The target was a helix-turn-helix domain-containing protein from Xanthomonadaceae.

Target sequence: MFAARLLQARQLRGLSQRALGDRMGLGKEKGSSRINRYEHQVTAIGFDNLEKLAAVLDVPVAYLLADNAAMADAILELSKASQRQQASLALAIKGMTATPALAKALIRVLQLPKPEQDRIIQAVLGLLPDPTGKGEDT

Starting nanobody, numbered sequentially along its chain: QVQLQESGGGLVQAGGSLRLSCAASGTVSDINIRGWYRQAPGKERELVAGITSRGVTIYADSVKSRFTISRDNAKNTVYLQMNSLKPEDTAVYYCAATLRRDLAKLYWGQGTQVTVSS

Folding the sequences together gives this model.
Amino acid sequence: MFAARLLQARQLRGLSQRALGDRMGLGKEKGSSRINRYEHQVTAIGFDNLEKLAAVLDVPVAYLLADNAAMADAILELSKASQRQQASLALAIKGMTATPALAKALIRVLQLPKPEQDRIIQAVLGLLPDPTGKGEDT
Amino acid sequence: QVQLQESGGGLVQAGGSLRLSCAASGTVSDINIRGWYRQAPGKERELVAGITSRGVTIYADSVKSRFTISRDNAKNTVYLQMNSLKPEDTAVYYCAATLRRDLAKLYWGQGTQVTVSS
């Protein structure tokens, strides 16, 4: 879990094991070796080092503890939103979990060019009686 | 293009305080100052304090509770308040930054000398 998420975060940020270890302040040789041991599950990580690692990688701590890659990616995207937007997104996720066809439809819409997405969004909004939205900026 | 300017270093007596500032300037407004590193003669550069894009702070164990990092987003400036300074804090202090969307390249300031005398 952690080892795979560490690799995922490091690759996301374009950092070698050496570069990450150096930014952690662990020294070039010891830092690179420490990151390599984390990624190969040789050495357990302490909570203080987990916080520093997440901070240097600019990801939430929860990213590094996520069960799988998709959950980590969702955590990172959610962390970029304001608290109010996070609440709205959580409601949307709950709804899409309960109604899988809605999630399928959304994914197909998101694969379209932006102008078609906008047309579909306007069409859907036009069918709704109440403009109270779950709006989220990109 | 990206320029980082440290200030606030100098000579101070043990137990004293200094406040370092790091300001980013240039044509790229998407600069994230990541924190402060220091390098004493004959030693490797080490992380002193970091701050994330979300404002989460981290510290080296040797400076925890004595140093405080903060950011003024409006001025794109990061500060390091250093209290209860010790001779072992003597080093050149560097601020470091990345582009917001590209953490692979680290930009460094010129460094500011901090000397703590007993």

None of these binders was made or assayed; all structures and outcomes were computed.

The first variant changed alanine 104 to serine in the binder's CDR3, where the alanine backbone hydrogen-bonded to target Arg23. Predicted binding showed essentially no change from the starting design, which remained the running best. Ser104 kept that bond, formed another between its backbone and that of target Arg13, and lay against target Gly14, but these additions apparently contributed little.

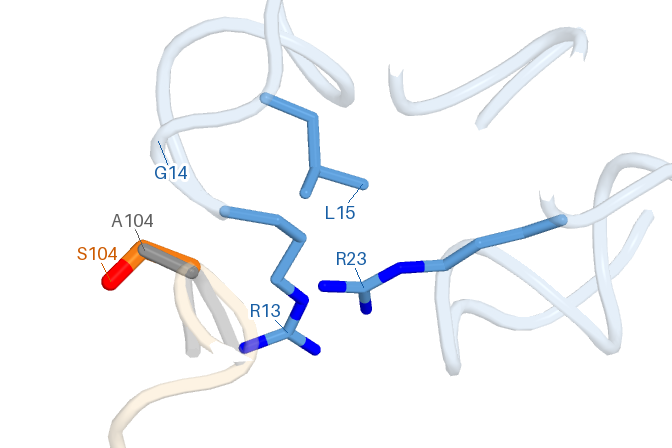
Alanine 104 to serine, with the old side chain gray, the new one orange, and target Arg13, Gly14, Leu15 and Arg23 blue. The close-ups each come from a single predicted structure, whose polar contacts are dashed; the text goes by what most predictions agree on, which may be fewer bonds.

Lysine 105 to arginine altered a CDR3 residue that only grazed target Arg23. Predicted affinity was about unchanged, and the mutation was dropped. Arg105 was just as peripheral, so exchanging one positive side chain for another probably mattered little.

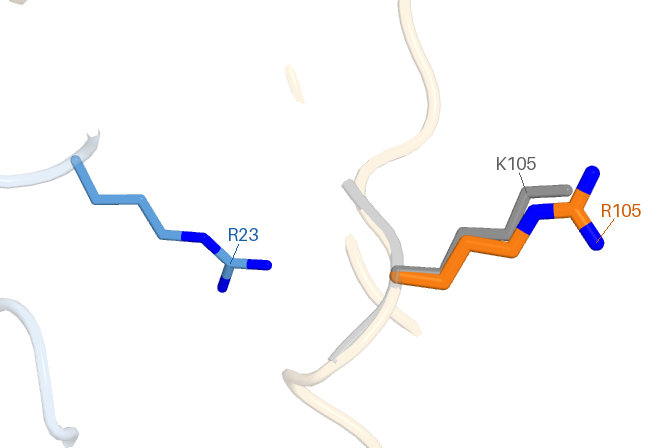
Lysine 105 to arginine, beside target Arg23.

Arginine 54 to glycine removed a CDR2 side chain that formed a salt bridge with target Asp58, hydrogen-bonded to the target's Val59 backbone and rested on its Pro60. This variant was predicted to bind far more loosely, so Arg54 stayed. No reliable binding position emerged. Losing the side chain's contacts, along with glycine's added flexibility, may have unanchored the loop.

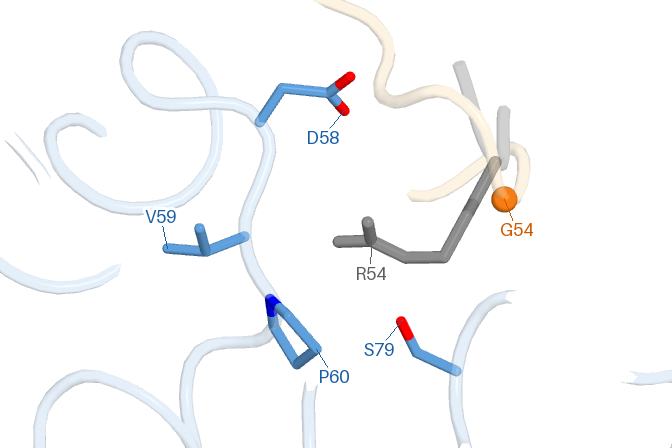
Arginine 54 to glycine, with target Asp58, Val59 and Pro60.

Leucine 106 to glutamate replaced a CDR3 residue that lay against target Arg23. After this mutation, predicted affinity was higher, and the variant became the running best. Glu106 formed a salt bridge with Arg23, which probably suited that charged partner better than a nonpolar contact. Elsewhere, binder Arg34 moved from target Asp58 to target Arg23, binder Ser53 lost its hydrogen bonds to Asp58, and binder Tyr37 gained one to target Asp22.

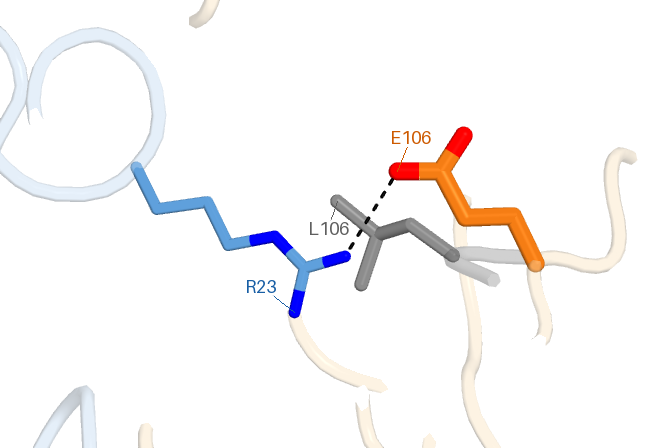
Leucine 106 to glutamate, beside target Arg23.

With Glu106 carried forward, valine 56 to threonine put a hydroxyl where the binder's CDR2 touched target Lys52 and Ala55. The prediction was a large regression from the running best, and valine was retained. Thr56 made no lasting contact, the binder shifted, and its Arg54 lost the bond to target Val59. Since threonine resembles valine in shape, its polarity was the likely difficulty.

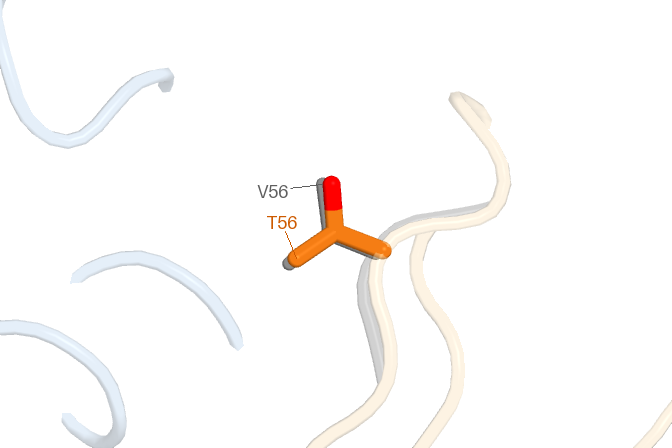
Valine 56 to threonine, with the old binder overlaid on the new pose and no target residue near enough to draw.

Threonine 52 to histidine enlarged a CDR2 residue that sat against target Ala55 and Val56. Predicted affinity improved, and His52 joined Glu106 in the running best. The histidine touched the same target residues, while neighboring binder Ser53 gained packing and a hydrogen bond to the backbone at target Ala55, and framework Leu47 met target Gly25. The larger ring may have seated the surrounding binder surface more snugly.

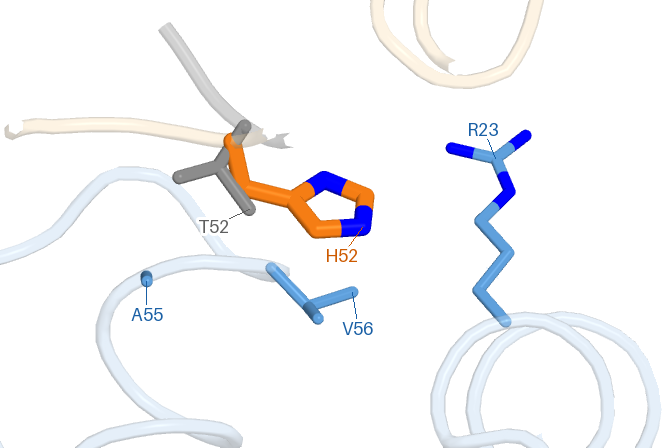
Threonine 52 to histidine, with target Arg23, Ala55 and Val56.

Arginine 34 to methionine neutralized a CDR1 residue that leaned on target Arg23 despite their like charges. The resulting binder was predicted to bind more loosely and was set aside. Met34 had no persistent target contact, and binder Ser53 lost its hydrogen bonds to target Ala55 and Asp58. New contacts from binder Asn32 and Glu44 evidently did not compensate. Arg34 may have helped indirectly, by keeping CDR2 in position.

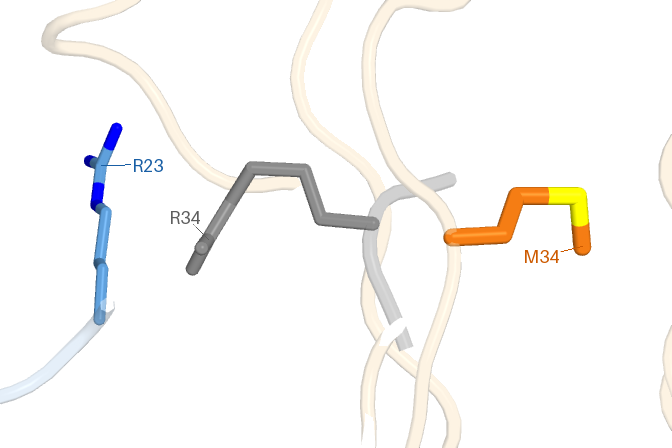
Arginine 34 to methionine, beside target Arg23.

Arginine 54 to histidine changed a CDR2 residue whose remaining contact was its hydrogen bond to the backbone of target Val59. Afterward, computed affinity was lower, and arginine was kept. His54 did not consistently reach the target, probably because it was too short to replace that bond.

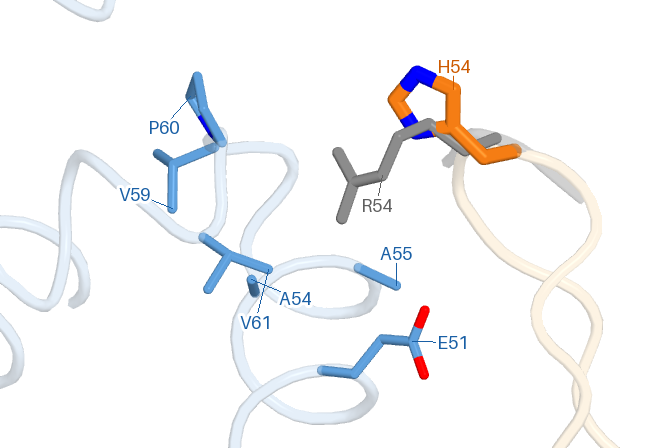
Arginine 54 to histidine, with target Ala55, Val59 and Pro60 among the residues shown.

Leucine 103 to glycine removed a CDR3 side chain nestled against target Arg13 and Leu57, at a position whose backbone bonded to target Arg23. Modelled binding regressed from the running best, so the leucine stayed. Gly103 kept the Arg23 bond and added a backbone bond to Arg13, but the side-chain packing vanished, as did the contact between binder Leu47 and target Gly25. Lost nonpolar surface and a more flexible loop were both plausible causes.

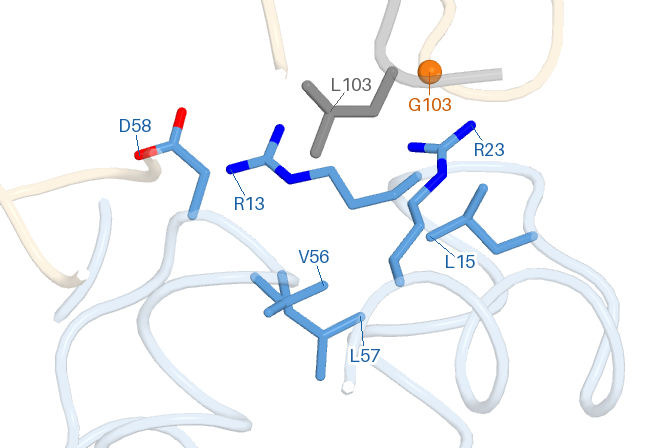
Leucine 103 to glycine, with target Arg13, Arg23 and Leu57.

Arginine 34 to lysine kept the positive charge of the CDR1 residue lying against target Arg23. Expected affinity was essentially unchanged, and the running best stood. Like methionine, Lys34 made no stable target contact, yet this time the contacts of binder Ser53 survived. This suggested that the charge mattered more than touching Arg23.

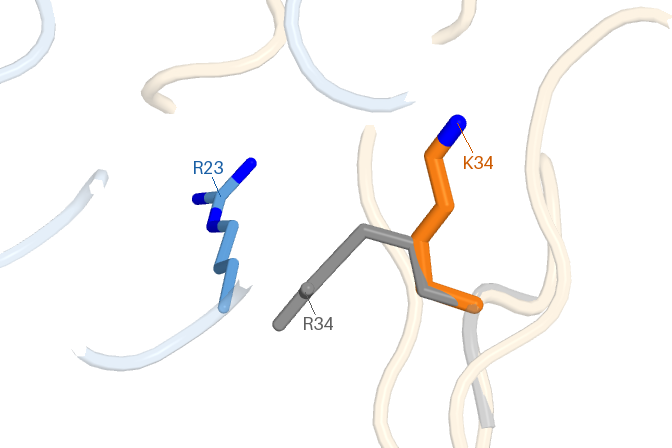
Arginine 34 to lysine, beside target Arg23.

Serine 53 to arginine lengthened a CDR2 residue that touched and hydrogen-bonded to both target Ala55 and Asp58. After the mutation, predicted affinity was about the same, and serine was retained. Arg53 formed a salt bridge with Asp58 and stretched across target Ala55, Val59 and Pro60. However, the bond to the Ala55 backbone disappeared and binder Arg54 lost its bond to Val59, so gains and losses may have cancelled.

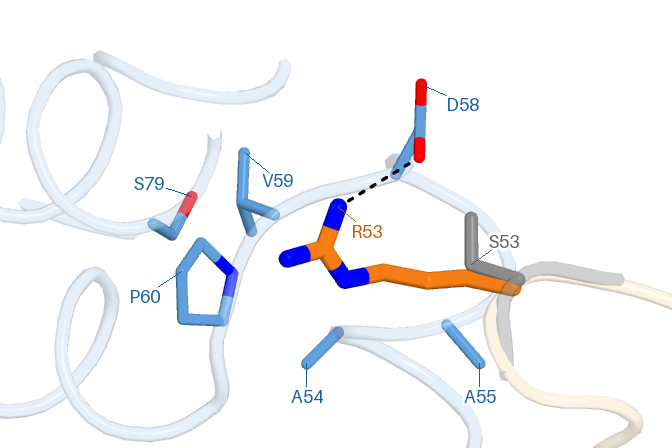
Serine 53 to arginine, with target Ala55, Asp58, Val59 and Pro60.

Leucine 103 to proline placed a ring where CDR3 met target Arg13, Leu57 and Arg23. The prediction showed no real change from the running best, which kept its leucine. Pro103 gave up Leu57 but preserved the Arg13 packing and the backbone bond to Arg23. Set beside the glycine result, this implied that covering Arg13, or restraining the loop, counted for more than reaching Leu57.

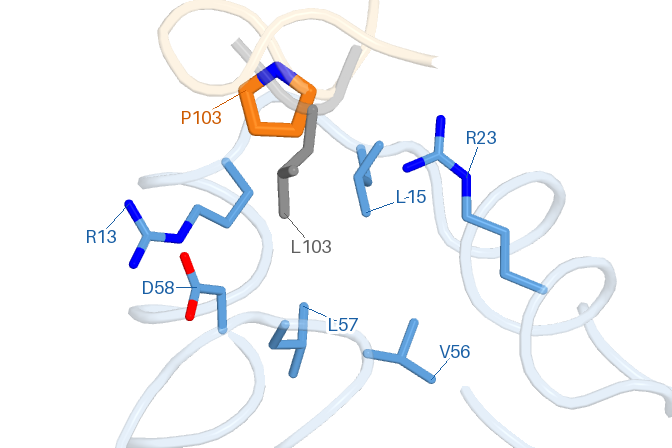
Leucine 103 to proline, with target Arg13, Arg23 and Leu57.

Arginine 54 to phenylalanine exchanged the CDR2 hydrogen-bond donor to the target's Val59 backbone for an aromatic ring. Predicted affinity was reduced, and the mutation was not kept. Phe54 lay against target Ala55, Val59 and Pro60, but its side chain could not donate a hydrogen bond. Packing alone seemed a poor substitute for arginine's long, polar reach.

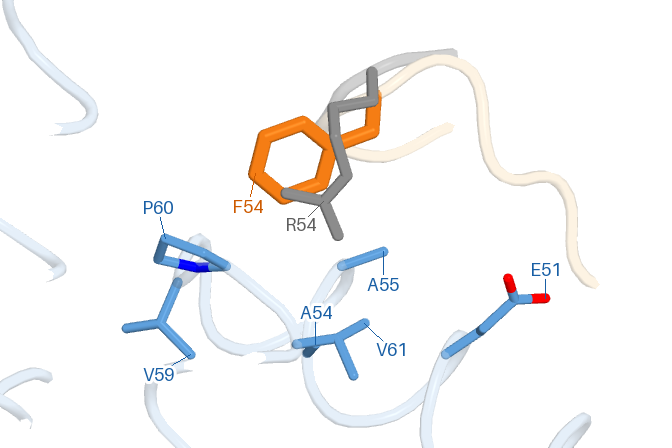
Arginine 54 to phenylalanine, with target Ala55, Val59 and Pro60.

Arginine 34 to tyrosine put a neutral aromatic residue at the CDR1 position adjoining target Arg23. This binder was predicted to bind far more loosely and was discarded. Tyr34 found no steady partner on the target. Binder His52 lost target Val56 and binder Ser53 lost target Ala55, although binder Asn32, Ile33 and Glu44 gained contacts. As with methionine, removing the charge may have unsettled CDR2, with the rigid ring perhaps adding to the disturbance.

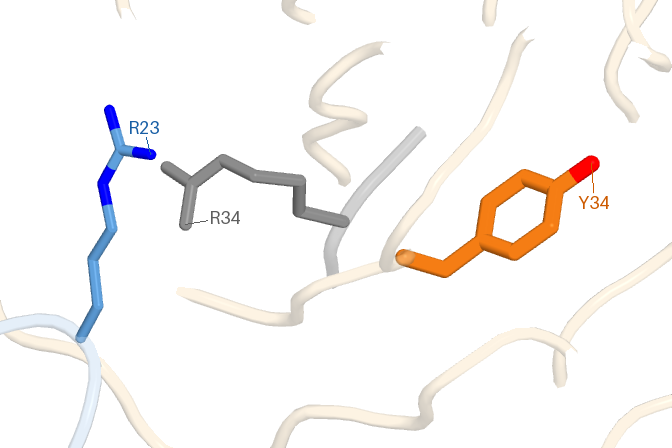
Arginine 34 to tyrosine, beside target Arg23.

Valine 56 to tyrosine enlarged the CDR2 residue that now rested on target Glu51, Lys52 and Ala55. After this mutation, computed affinity was far lower, and valine stayed. Tyr56 touched the same residues, but binder Ser53 no longer packed against Ala55, and binder Arg54 lost its bond to target Val59. The extra bulk probably pushed these neighbors out of place.

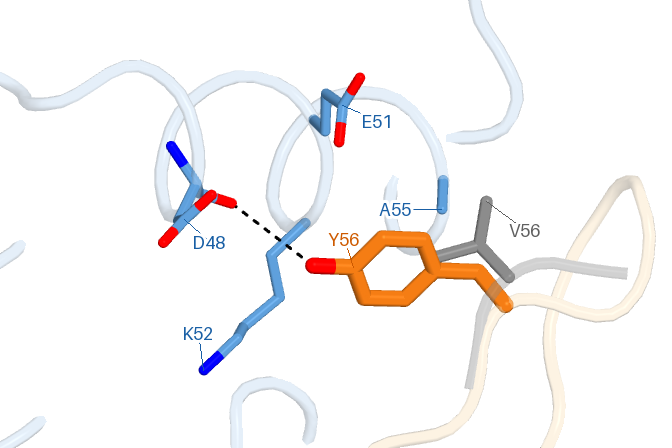
Valine 56 to tyrosine, with target Asp48, Glu51, Lys52 and Ala55.

The best design overall combined leucine 106 to glutamate with threonine 52 to histidine. It was predicted to bind far better than the starting nanobody, although confidence in its modelled interface was only moderate.

Final sequence: QVQLQESGGGLVQAGGSLRLSCAASGTVSDINIRGWYRQAPGKERELVAGIHSRGVTIYADSVKSRFTISRDNAKNTVYLQMNSLKPEDTAVYYCAATLRRDLAKEYWGQGTQVTVSS

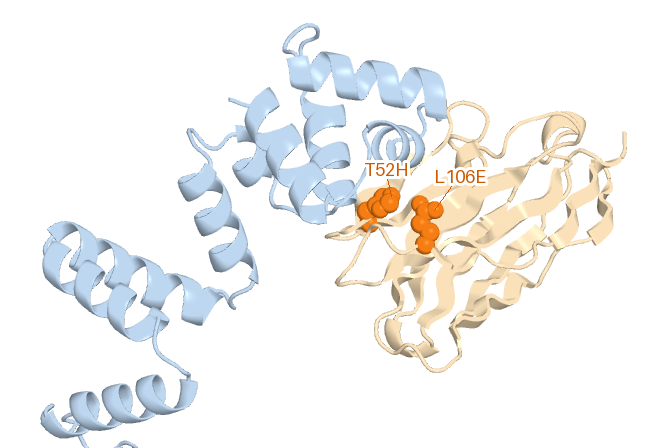
The final complex, with the target pale blue, the binder pale orange, and the mutated side chains of His52 and Glu106 as orange spheres.

Against this target, the predictions favored a binder that engaged target Arg13 and Arg23 through CDR3, and the target stretch from Glu51 to Val59 through CDR2. In CDR3, they favored glutamate at 106 to pair with target Arg23, and a nonpolar residue at 103, either leucine or proline, to cover target Arg13. In CDR2, they favored histidine at 52, serine or arginine at 53, arginine at 54 to reach the target backbone, and the small, nonpolar valine at 56. CDR1 position 34 did best with a positive side chain, despite the like charge nearby. The changes to avoid, by these predictions, were glycine at 54 or 103, histidine or phenylalanine at 54, a neutral residue at 34, and added polarity or bulk at 56.